Substitutions in a minibinder against an HTH asnC-type domain-containing protein

The target was an HTH asnC-type domain-containing protein.

Target sequence: MPDEQMANSGGQPATAAGPPPTASAPPSPAARPLDTIDRSILRMLQTDGRASIRSVADRVHVSRANAYARINRLIEDGVIRGFSALIDQERAGQGASAYITLKIVQNSWRTVRKQLTALPGATHIALVSGDFDVLLLVHTKDNRELRELVLTRIQSIPEVLSTRTLLVFEETDLGPEEE

Starting binder sequence: QEESEKEEKEDELQYGHRQLYIQLKRSKGGEGKKAKRKILKKIDKLFRKYLDSDDEDEEEELLEEIEELFKEFYEQ

Structure prediction before any mutation:
Amino acid sequence: MPDEQMANSGGQPATAAGPPPTASAPPSPAARPLDTIDRSILRMLQTDGRASIRSVADRVHVSRANAYARINRLIEDGVIRGFSALIDQERAGQGASAYITLKIVQNSWRTVRKQLTALPGATHIALVSGDFDVLLLVHTKDNRELRELVLTRIQSIPEVLSTRTLLVFEETDLGPEEE
Amino acid sequence: QEESEKEEKEDELQYGHRQLYIQLKRSKGGEGKKAKRKILKKIDKLFRKYLDSDDEDEEEELLEEIEELFKEFYEQ
Repeated sequence: MPDEQMANSGGQPATAAGPPPTASAPPSPAARPLDTIDRSILRMLQTDGRASIRSVADRVHVSRANAYARINRLIEDGVIRGFSALIDQERAGQGASAYITLKIVQNSWRTVRKQLTALPGATHIALVSGDFDVLLLVHTKDNRELRELVLTRIQSIPEVLSTRTLLVFEETDLGPEEE
Repeated sequence: QEESEKEEKEDELQYGHRQLYIQLKRSKGGEGKKAKRKILKKIDKLFRKYLDSDDEDEEEELLEEIEELFKEFYEQ
């Protein structure tokens, strides 16, 4: 699989903005840098979100109370956004998938994102650099439903200038690195 | 056997607190959200104290207090 540009492969947003008191939007830099213990906890929880506090504490060599406090802080700071099942989309009845590239009207990302977020079957959305503006991944029941989603929902968005659909023939989900 | 039951209860309370906290962060603002958040923060502090405790009587008292806070949360 070809690497995207280095910025994507290094992929964590490192937005450590200073804390200006902005009135319009909360600038949310990562409030605290993650240390090695935090990173190990994140890896464990990505692999097993139901890992007990006892096993987390033992693995990373801190007290149970410290492990618990770190997990809660990671949730409070938004580093952990939640816990969910990993789903095989095809076995769940979503046998068609596609990457859809979109060109959109300049400065319309927020408007388009809202509409794309509401699409049934949309599983990932990215604002990107390059020849198009947005990359969208969708999973639908079949190719008929996929075509309908593109023609009636995505292409009807006024700020969407063009789309290209890249049908996915095979995909592999890469899990978090274990130990 | 009692150790295994204590560990299961501990895990149940931990998961319950974690899930409610995430759920509350995701919810729209509304009446009672501040009160619910305050209750969850109390549970957090008590559970940390429970995990640090070496005294079985203190641990039992803390678990009872935590359970009452869960009931209070659901009454909001």

All structures were predicted, and each outcome rests on a computed score for the interface, untested by experiment.

The first variant had asparagine in place of Ile22, in the binder's first helix, and was inferior by the score to the starting design, which remained the reference. The isoleucine had rested against the target's Ile75, Gly82 and Phe83. A polar amide probably suited this largely nonpolar patch poorly, though the variant could not be placed reliably enough to read its contacts.

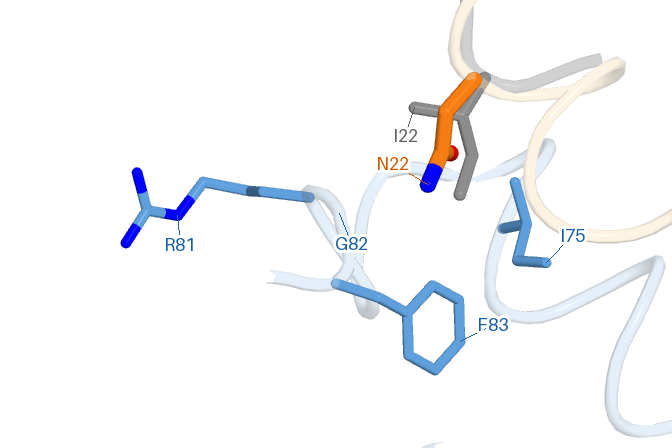
Asparagine in place of Ile22 near target Ile75, Arg81, Gly82 and Phe83, with the old side chain gray, the new one orange and target residues blue. The close-ups each come from a single predicted structure, whose polar contacts are dashed; the description keeps to bonds found in a majority of the models.

Arginine in place of Lys25, a turn further along, left the score essentially unchanged and was not kept. The lysine had touched target Ile75 and hydrogen-bonded to the backbone of Glu76, whereas the arginine lay against Gly78. The binder's Arg18 and Tyr21 gained packing while Tyr21 lost a hydrogen bond and Ile22 left target Ile75, so gains and losses may have cancelled.

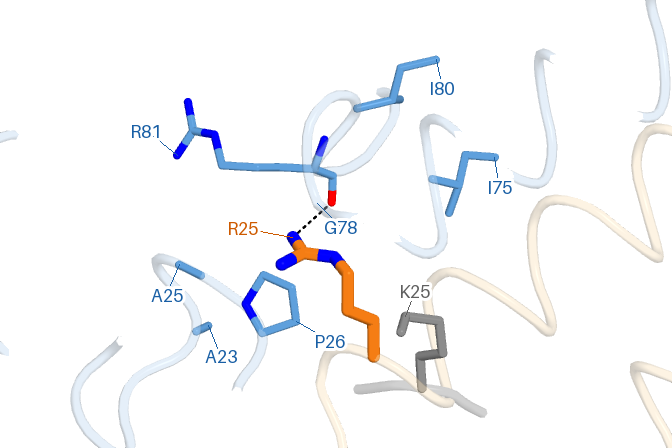
Arginine in place of Lys25, with target residues including Ile75, Gly78, Ile80 and Arg81.

With tyrosine in place of Glu7, early in the first helix, the design was superior by the score and became the reference. The tyrosine stayed against target Arg54 but gave up the glutamate's salt bridge. The whole binder also shifted, bringing its Asp11 against target Ser52 and its Gln14 against target Tyr68, while losing contacts that included the salt bridge from its Glu10 to Arg54. Aromatic rings sit well against arginine, but the gain may as easily have come from the new pose.

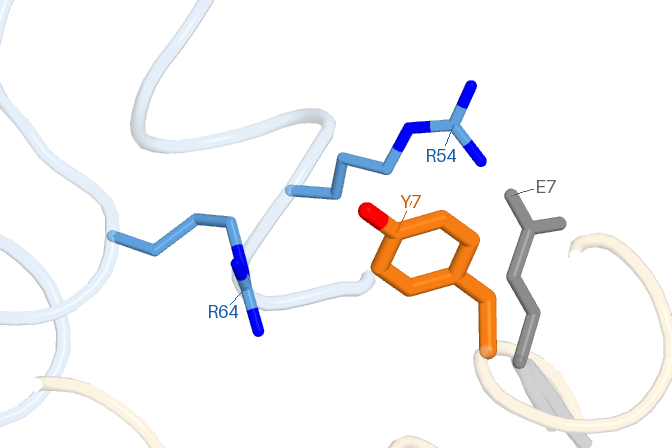
Tyrosine in place of Glu7, beside target Arg54 and Arg64.

Tryptophan in place of Arg26, at the far end of that helix, proved inferior by the score. The arginine had donated a hydrogen bond to the backbone of target Arg81, a residue the indole only grazed. Apparently the bulky ring found too little packing to repay the lost bond.

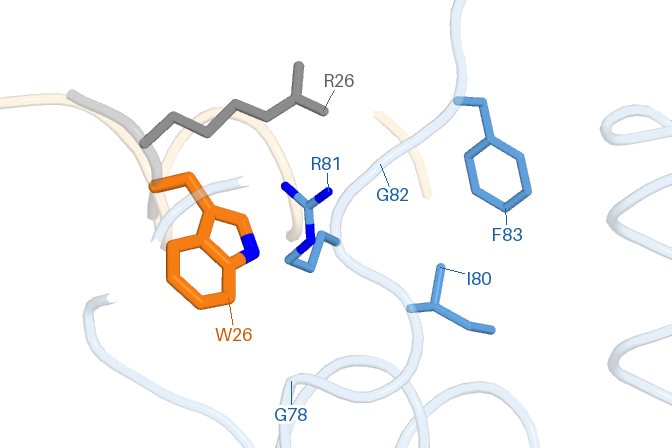
Tryptophan in place of Arg26, near target Gly78, Ile80, Arg81, Gly82 and Phe83.

Lysine in place of Glu10, also in the first helix, was far inferior by the score. The glutamate had formed a salt bridge with target Arg64, and Arg54 lay nearby. The variant had no dependable predicted pose, but a likely explanation is that reversing the charge turned attraction to these arginines into repulsion.

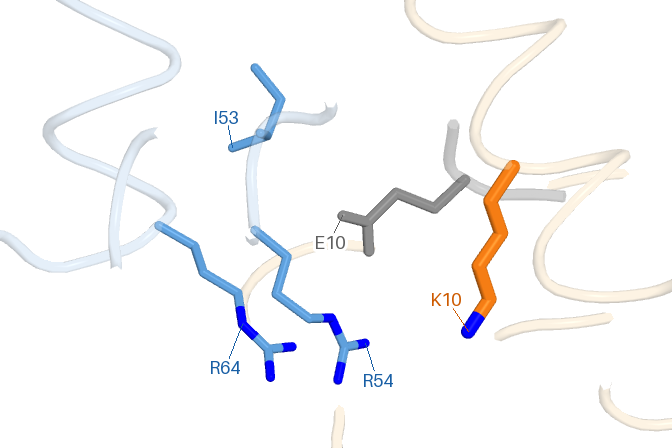
Lysine in place of Glu10, with target Ile53, Arg54 and Arg64.

The next variant carried tyrosine in place of Glu10 and scored as inferior, so the glutamate stayed. The ring merely brushed target Ile53 and Tyr68, and the salt bridge to Arg64 was gone. New contacts from the binder's Tyr15 and Gln19 to target Phe83 did not make up the difference. Together, the two substitutions suggested that negative charge mattered here, since removing it hurt and reversing it hurt more.

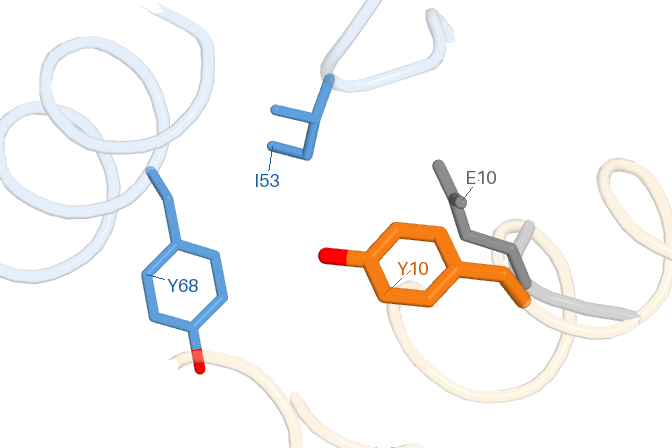
Tyrosine in place of Glu10 near target Ile53 and Tyr68, with the old binder superimposed on the new pose.

Histidine in place of Tyr15, midway along the first helix, scored level with the reference and was set aside. Like the tyrosine, it lay against Arg50 in a target loop, and it added hydrogen bonds to that residue and the backbone of Ala51. Such bonds may bring little when they replace bonds to water.

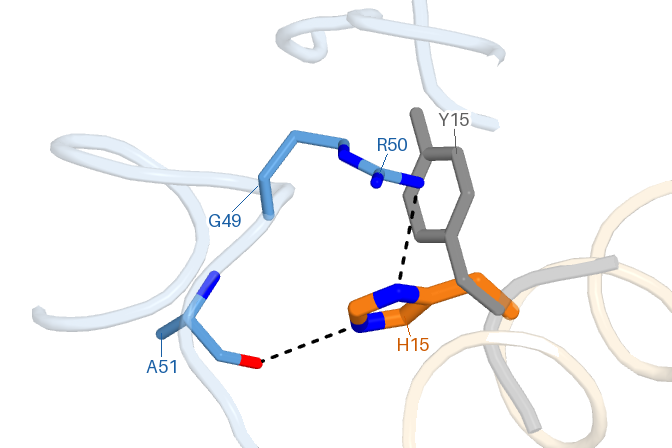
Histidine in place of Tyr15, beside target Gly49, Arg50 and Ala51.

Phenylalanine in place of Tyr15 likewise made no real difference to the score, and the reference stood. The ring kept its contact with target Arg50 and also touched Ala51, which suggested that the tyrosine's hydroxyl was dispensable.

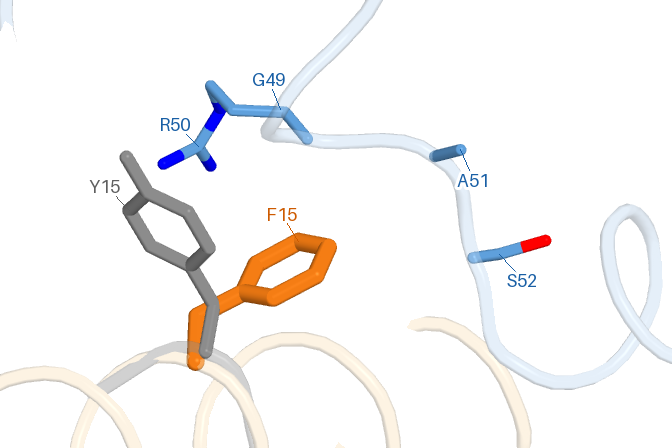
Phenylalanine in place of Tyr15, beside target Gly49, Arg50, Ala51 and Ser52.

A variant with histidine in place of Tyr21, later in the same helix, was comparable by the score and was not adopted. The histidine preserved the tyrosine's packing against target Ile75 and its hydrogen bond to Glu76, and added packing against Glu76. The smaller polar ring seemed to do much the same job.

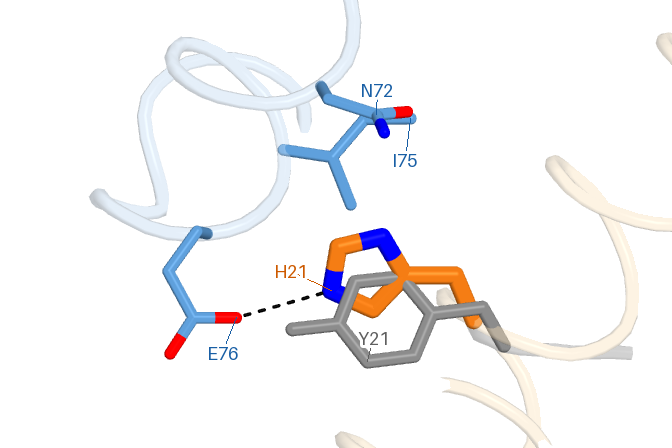
Histidine in place of Tyr21, facing target Asn72, Ile75 and Glu76.

In the binder's second helix, aspartate in place of Leu51 gave a design far inferior by the score. The leucine had covered Arg64, Ala65 and Tyr68 on a target helix. The aspartate made a salt bridge with Arg64 and a hydrogen bond to the Ala65 backbone, but no longer reached Tyr68. Further away, the binder's Glu10 and His17 gained contacts while its Arg18 and Tyr21 lost some. The new polar bonds probably could not compensate for losing nonpolar packing and partly burying a charge.

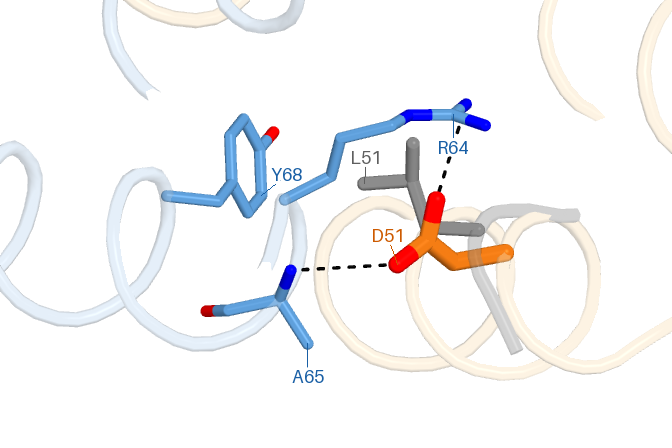
Aspartate in place of Leu51, with target Arg64, Ala65 and Tyr68.

Tryptophan in place of Tyr15 was superior by the score and joined Tyr7 in the reference. Where the old side chain had touched only target Arg50, the indole spanned Gly49, Arg50 and Phe83, linking two loop segments. Neither histidine nor phenylalanine had reached Phe83, so the larger ring's reach was a plausible source of the gain.

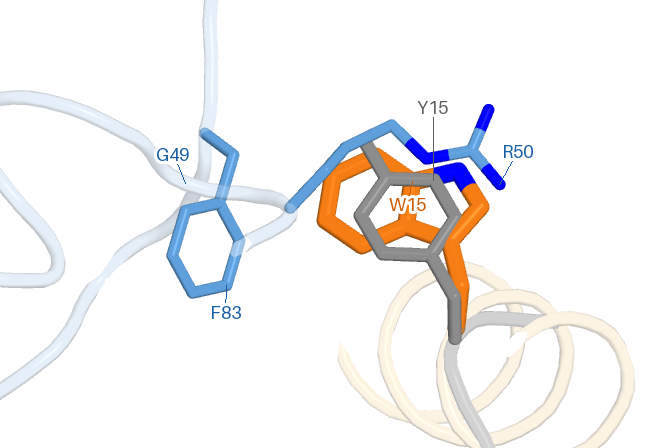
Tryptophan in place of Tyr15, with target Gly49, Arg50 and Phe83.

Leucine in place of Tyr21 came out superior by the score and was carried forward too. The tyrosine had leaned on target Ile75 and Glu76 and hydrogen-bonded to the latter, yet the leucine made only glancing contact with Asn72 and Ile75. Its own contacts did not explain the result. The smaller side chain may have let the helix settle differently, since binder Glu10 regained its salt bridge to target Arg54, binder Arg18 bonded to the backbone of target Ala51, and binder Ile22 met target Arg81.

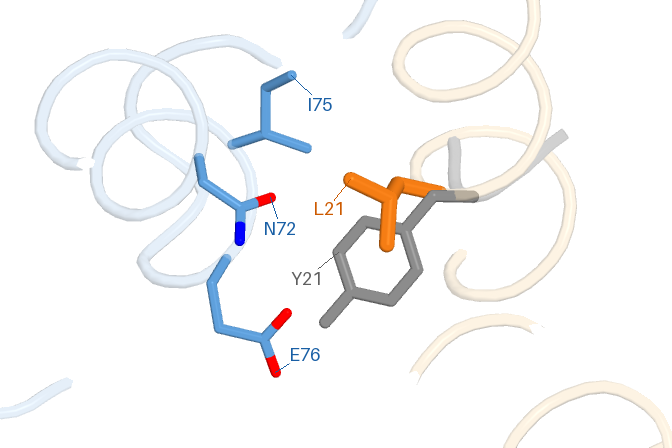
Leucine in place of Tyr21, facing target Asn72, Ile75 and Glu76.

The score was indifferent to leucine in place of Glu60, in the binder's third helix, and the substitution was dropped. Neither side chain made lasting contact with the target.

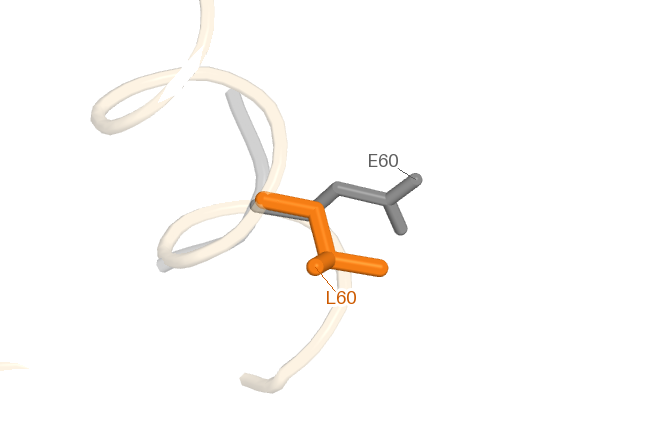
Leucine in place of Glu60, with no target residue near enough to show.

Tryptophan in place of Tyr7 was on a par with the reference and did not displace it. The larger ring extended from target Arg54 to Arg64, but the binder's Glu10 lost its salt bridge to Arg54, perhaps offsetting the added packing.

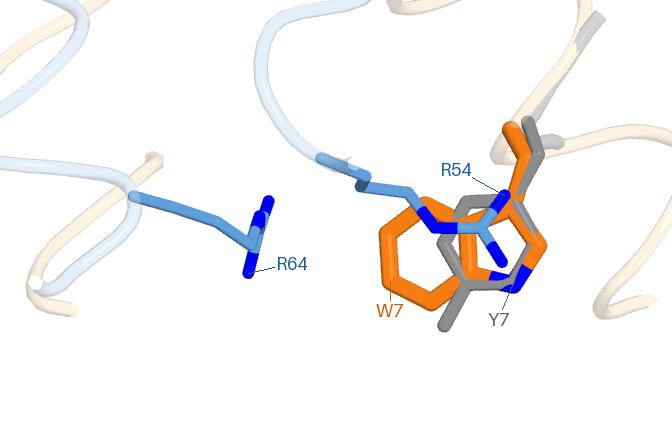
Tryptophan in place of Tyr7, beside target Arg54 and Arg64.

Glutamate in place of Tyr7, a return to the starting residue, also scored about the same, and the tyrosine was retained. The glutamate lay against target Arg54 as the ring had, and restored the original salt bridge. Tyrosine's earlier advantage therefore seemed to depend on context, for it was no longer evident with Trp15 and Leu21 in the binder.

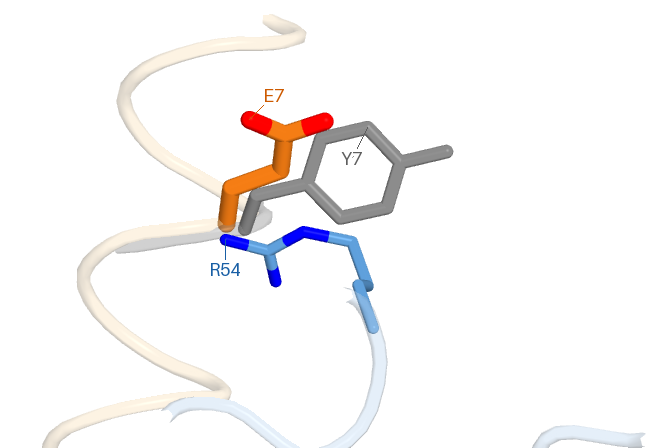
Glutamate in place of Tyr7, beside target Arg54.

Arginine in place of Lys38, in the second helix, was neutral by the score and was not taken up. The positive charge was conserved, and neither residue engaged the target consistently.

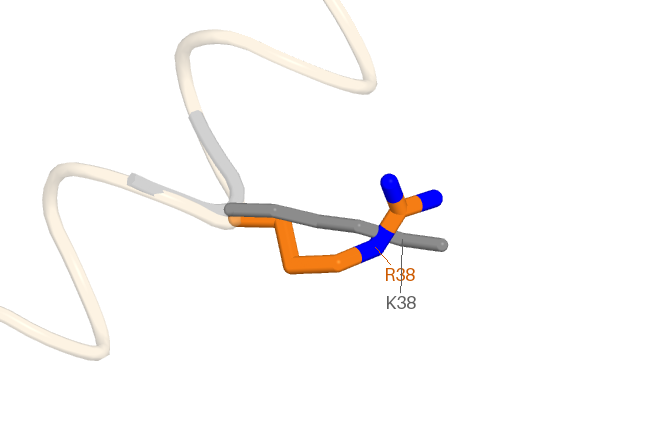
Arginine in place of Lys38, with no target residue within drawing range.

With asparagine in place of Asp11, in the first helix, the score held about level and the reference was unchanged. The aspartate's salt bridge to target Arg54 gave way to packing against Ser52. Arg54 also lost its bridge to binder Glu10 but gained a hydrogen bond with binder Tyr7, suggesting that it could accept several arrangements of partners.

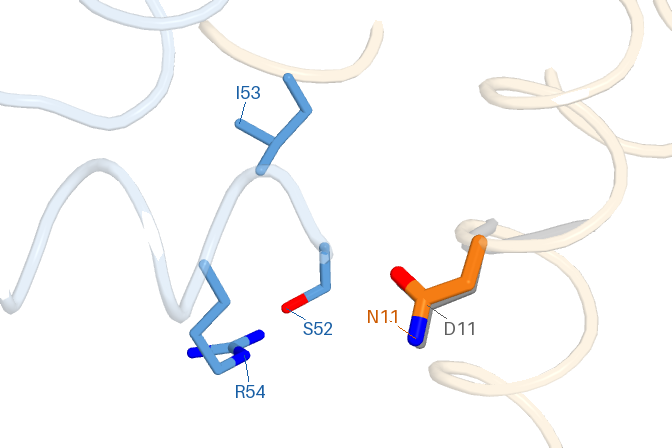
Asparagine in place of Asp11, near target Ser52, Ile53 and Arg54.

Glutamate in place of Asp44, in the second helix, was inferior by the score. The aspartate had nestled against target Tyr68 and hydrogen-bonded to both Tyr68 and Asn72. The glutamate touched Asn72 but made neither bond, and the three contacts that had appeared elsewhere with binder Leu21 were lost. With the charge unchanged, the extra methylene probably carried the carboxylate out of position.

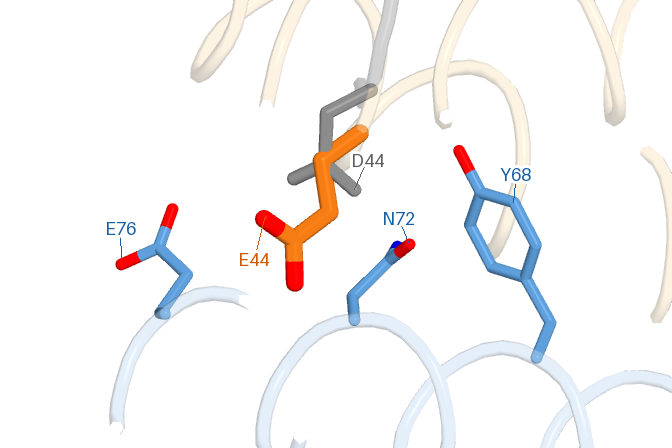
Glutamate in place of Asp44, facing target Tyr68, Asn72 and Glu76.

The best design overall had tyrosine in place of Glu7, tryptophan in place of Tyr15 and leucine in place of Tyr21. It was far superior to the start by the score, and its interface was predicted with confidence.

Final binder sequence: QEESEKYEKEDELQWGHRQLLIQLKRSKGGEGKKAKRKILKKIDKLFRKYLDSDDEDEEEELLEEIEELFKEFYEQ

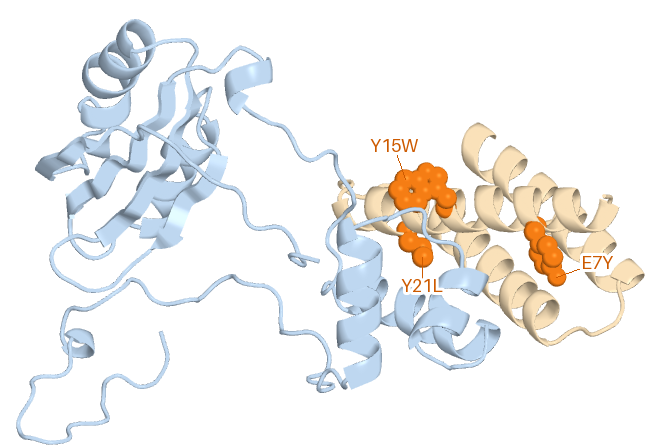
The whole final complex, with the target pale blue, the binder pale orange and side chains that differ from the start as orange spheres.

For this target, the predictions favored a binder that presented two helices. On the first, they favored an acid at position 10 facing target Arg54 and Arg64, a large aromatic at 15 reaching from target Arg50 to Phe83, a nonpolar side chain at 22 against target Gly82 and Phe83, and an arginine at 26 bonding to the backbone of target Arg81. Leucine was preferred to tyrosine at 21, perhaps indirectly, while positions 7, 11 and 25 tolerated the alternatives tried. On the second helix, they favored a short aspartate at 44 for target Tyr68 and Asn72, and a leucine at 51 over target Arg64, Ala65 and Tyr68. The binder's Gln14, Arg18, Phe47 and Arg48 also lined the modelled interface but were never varied.

The predictions disfavored removing or, especially, reversing the charge at binder position 10, putting polar or charged groups at 22 or 51, lengthening the acid at 44, and trading the arginine at 26 for a bulky ring. Extra hydrogen bonds or salt bridges did not by themselves ensure better predicted binding, and the substitutions away from the interface offered no gain.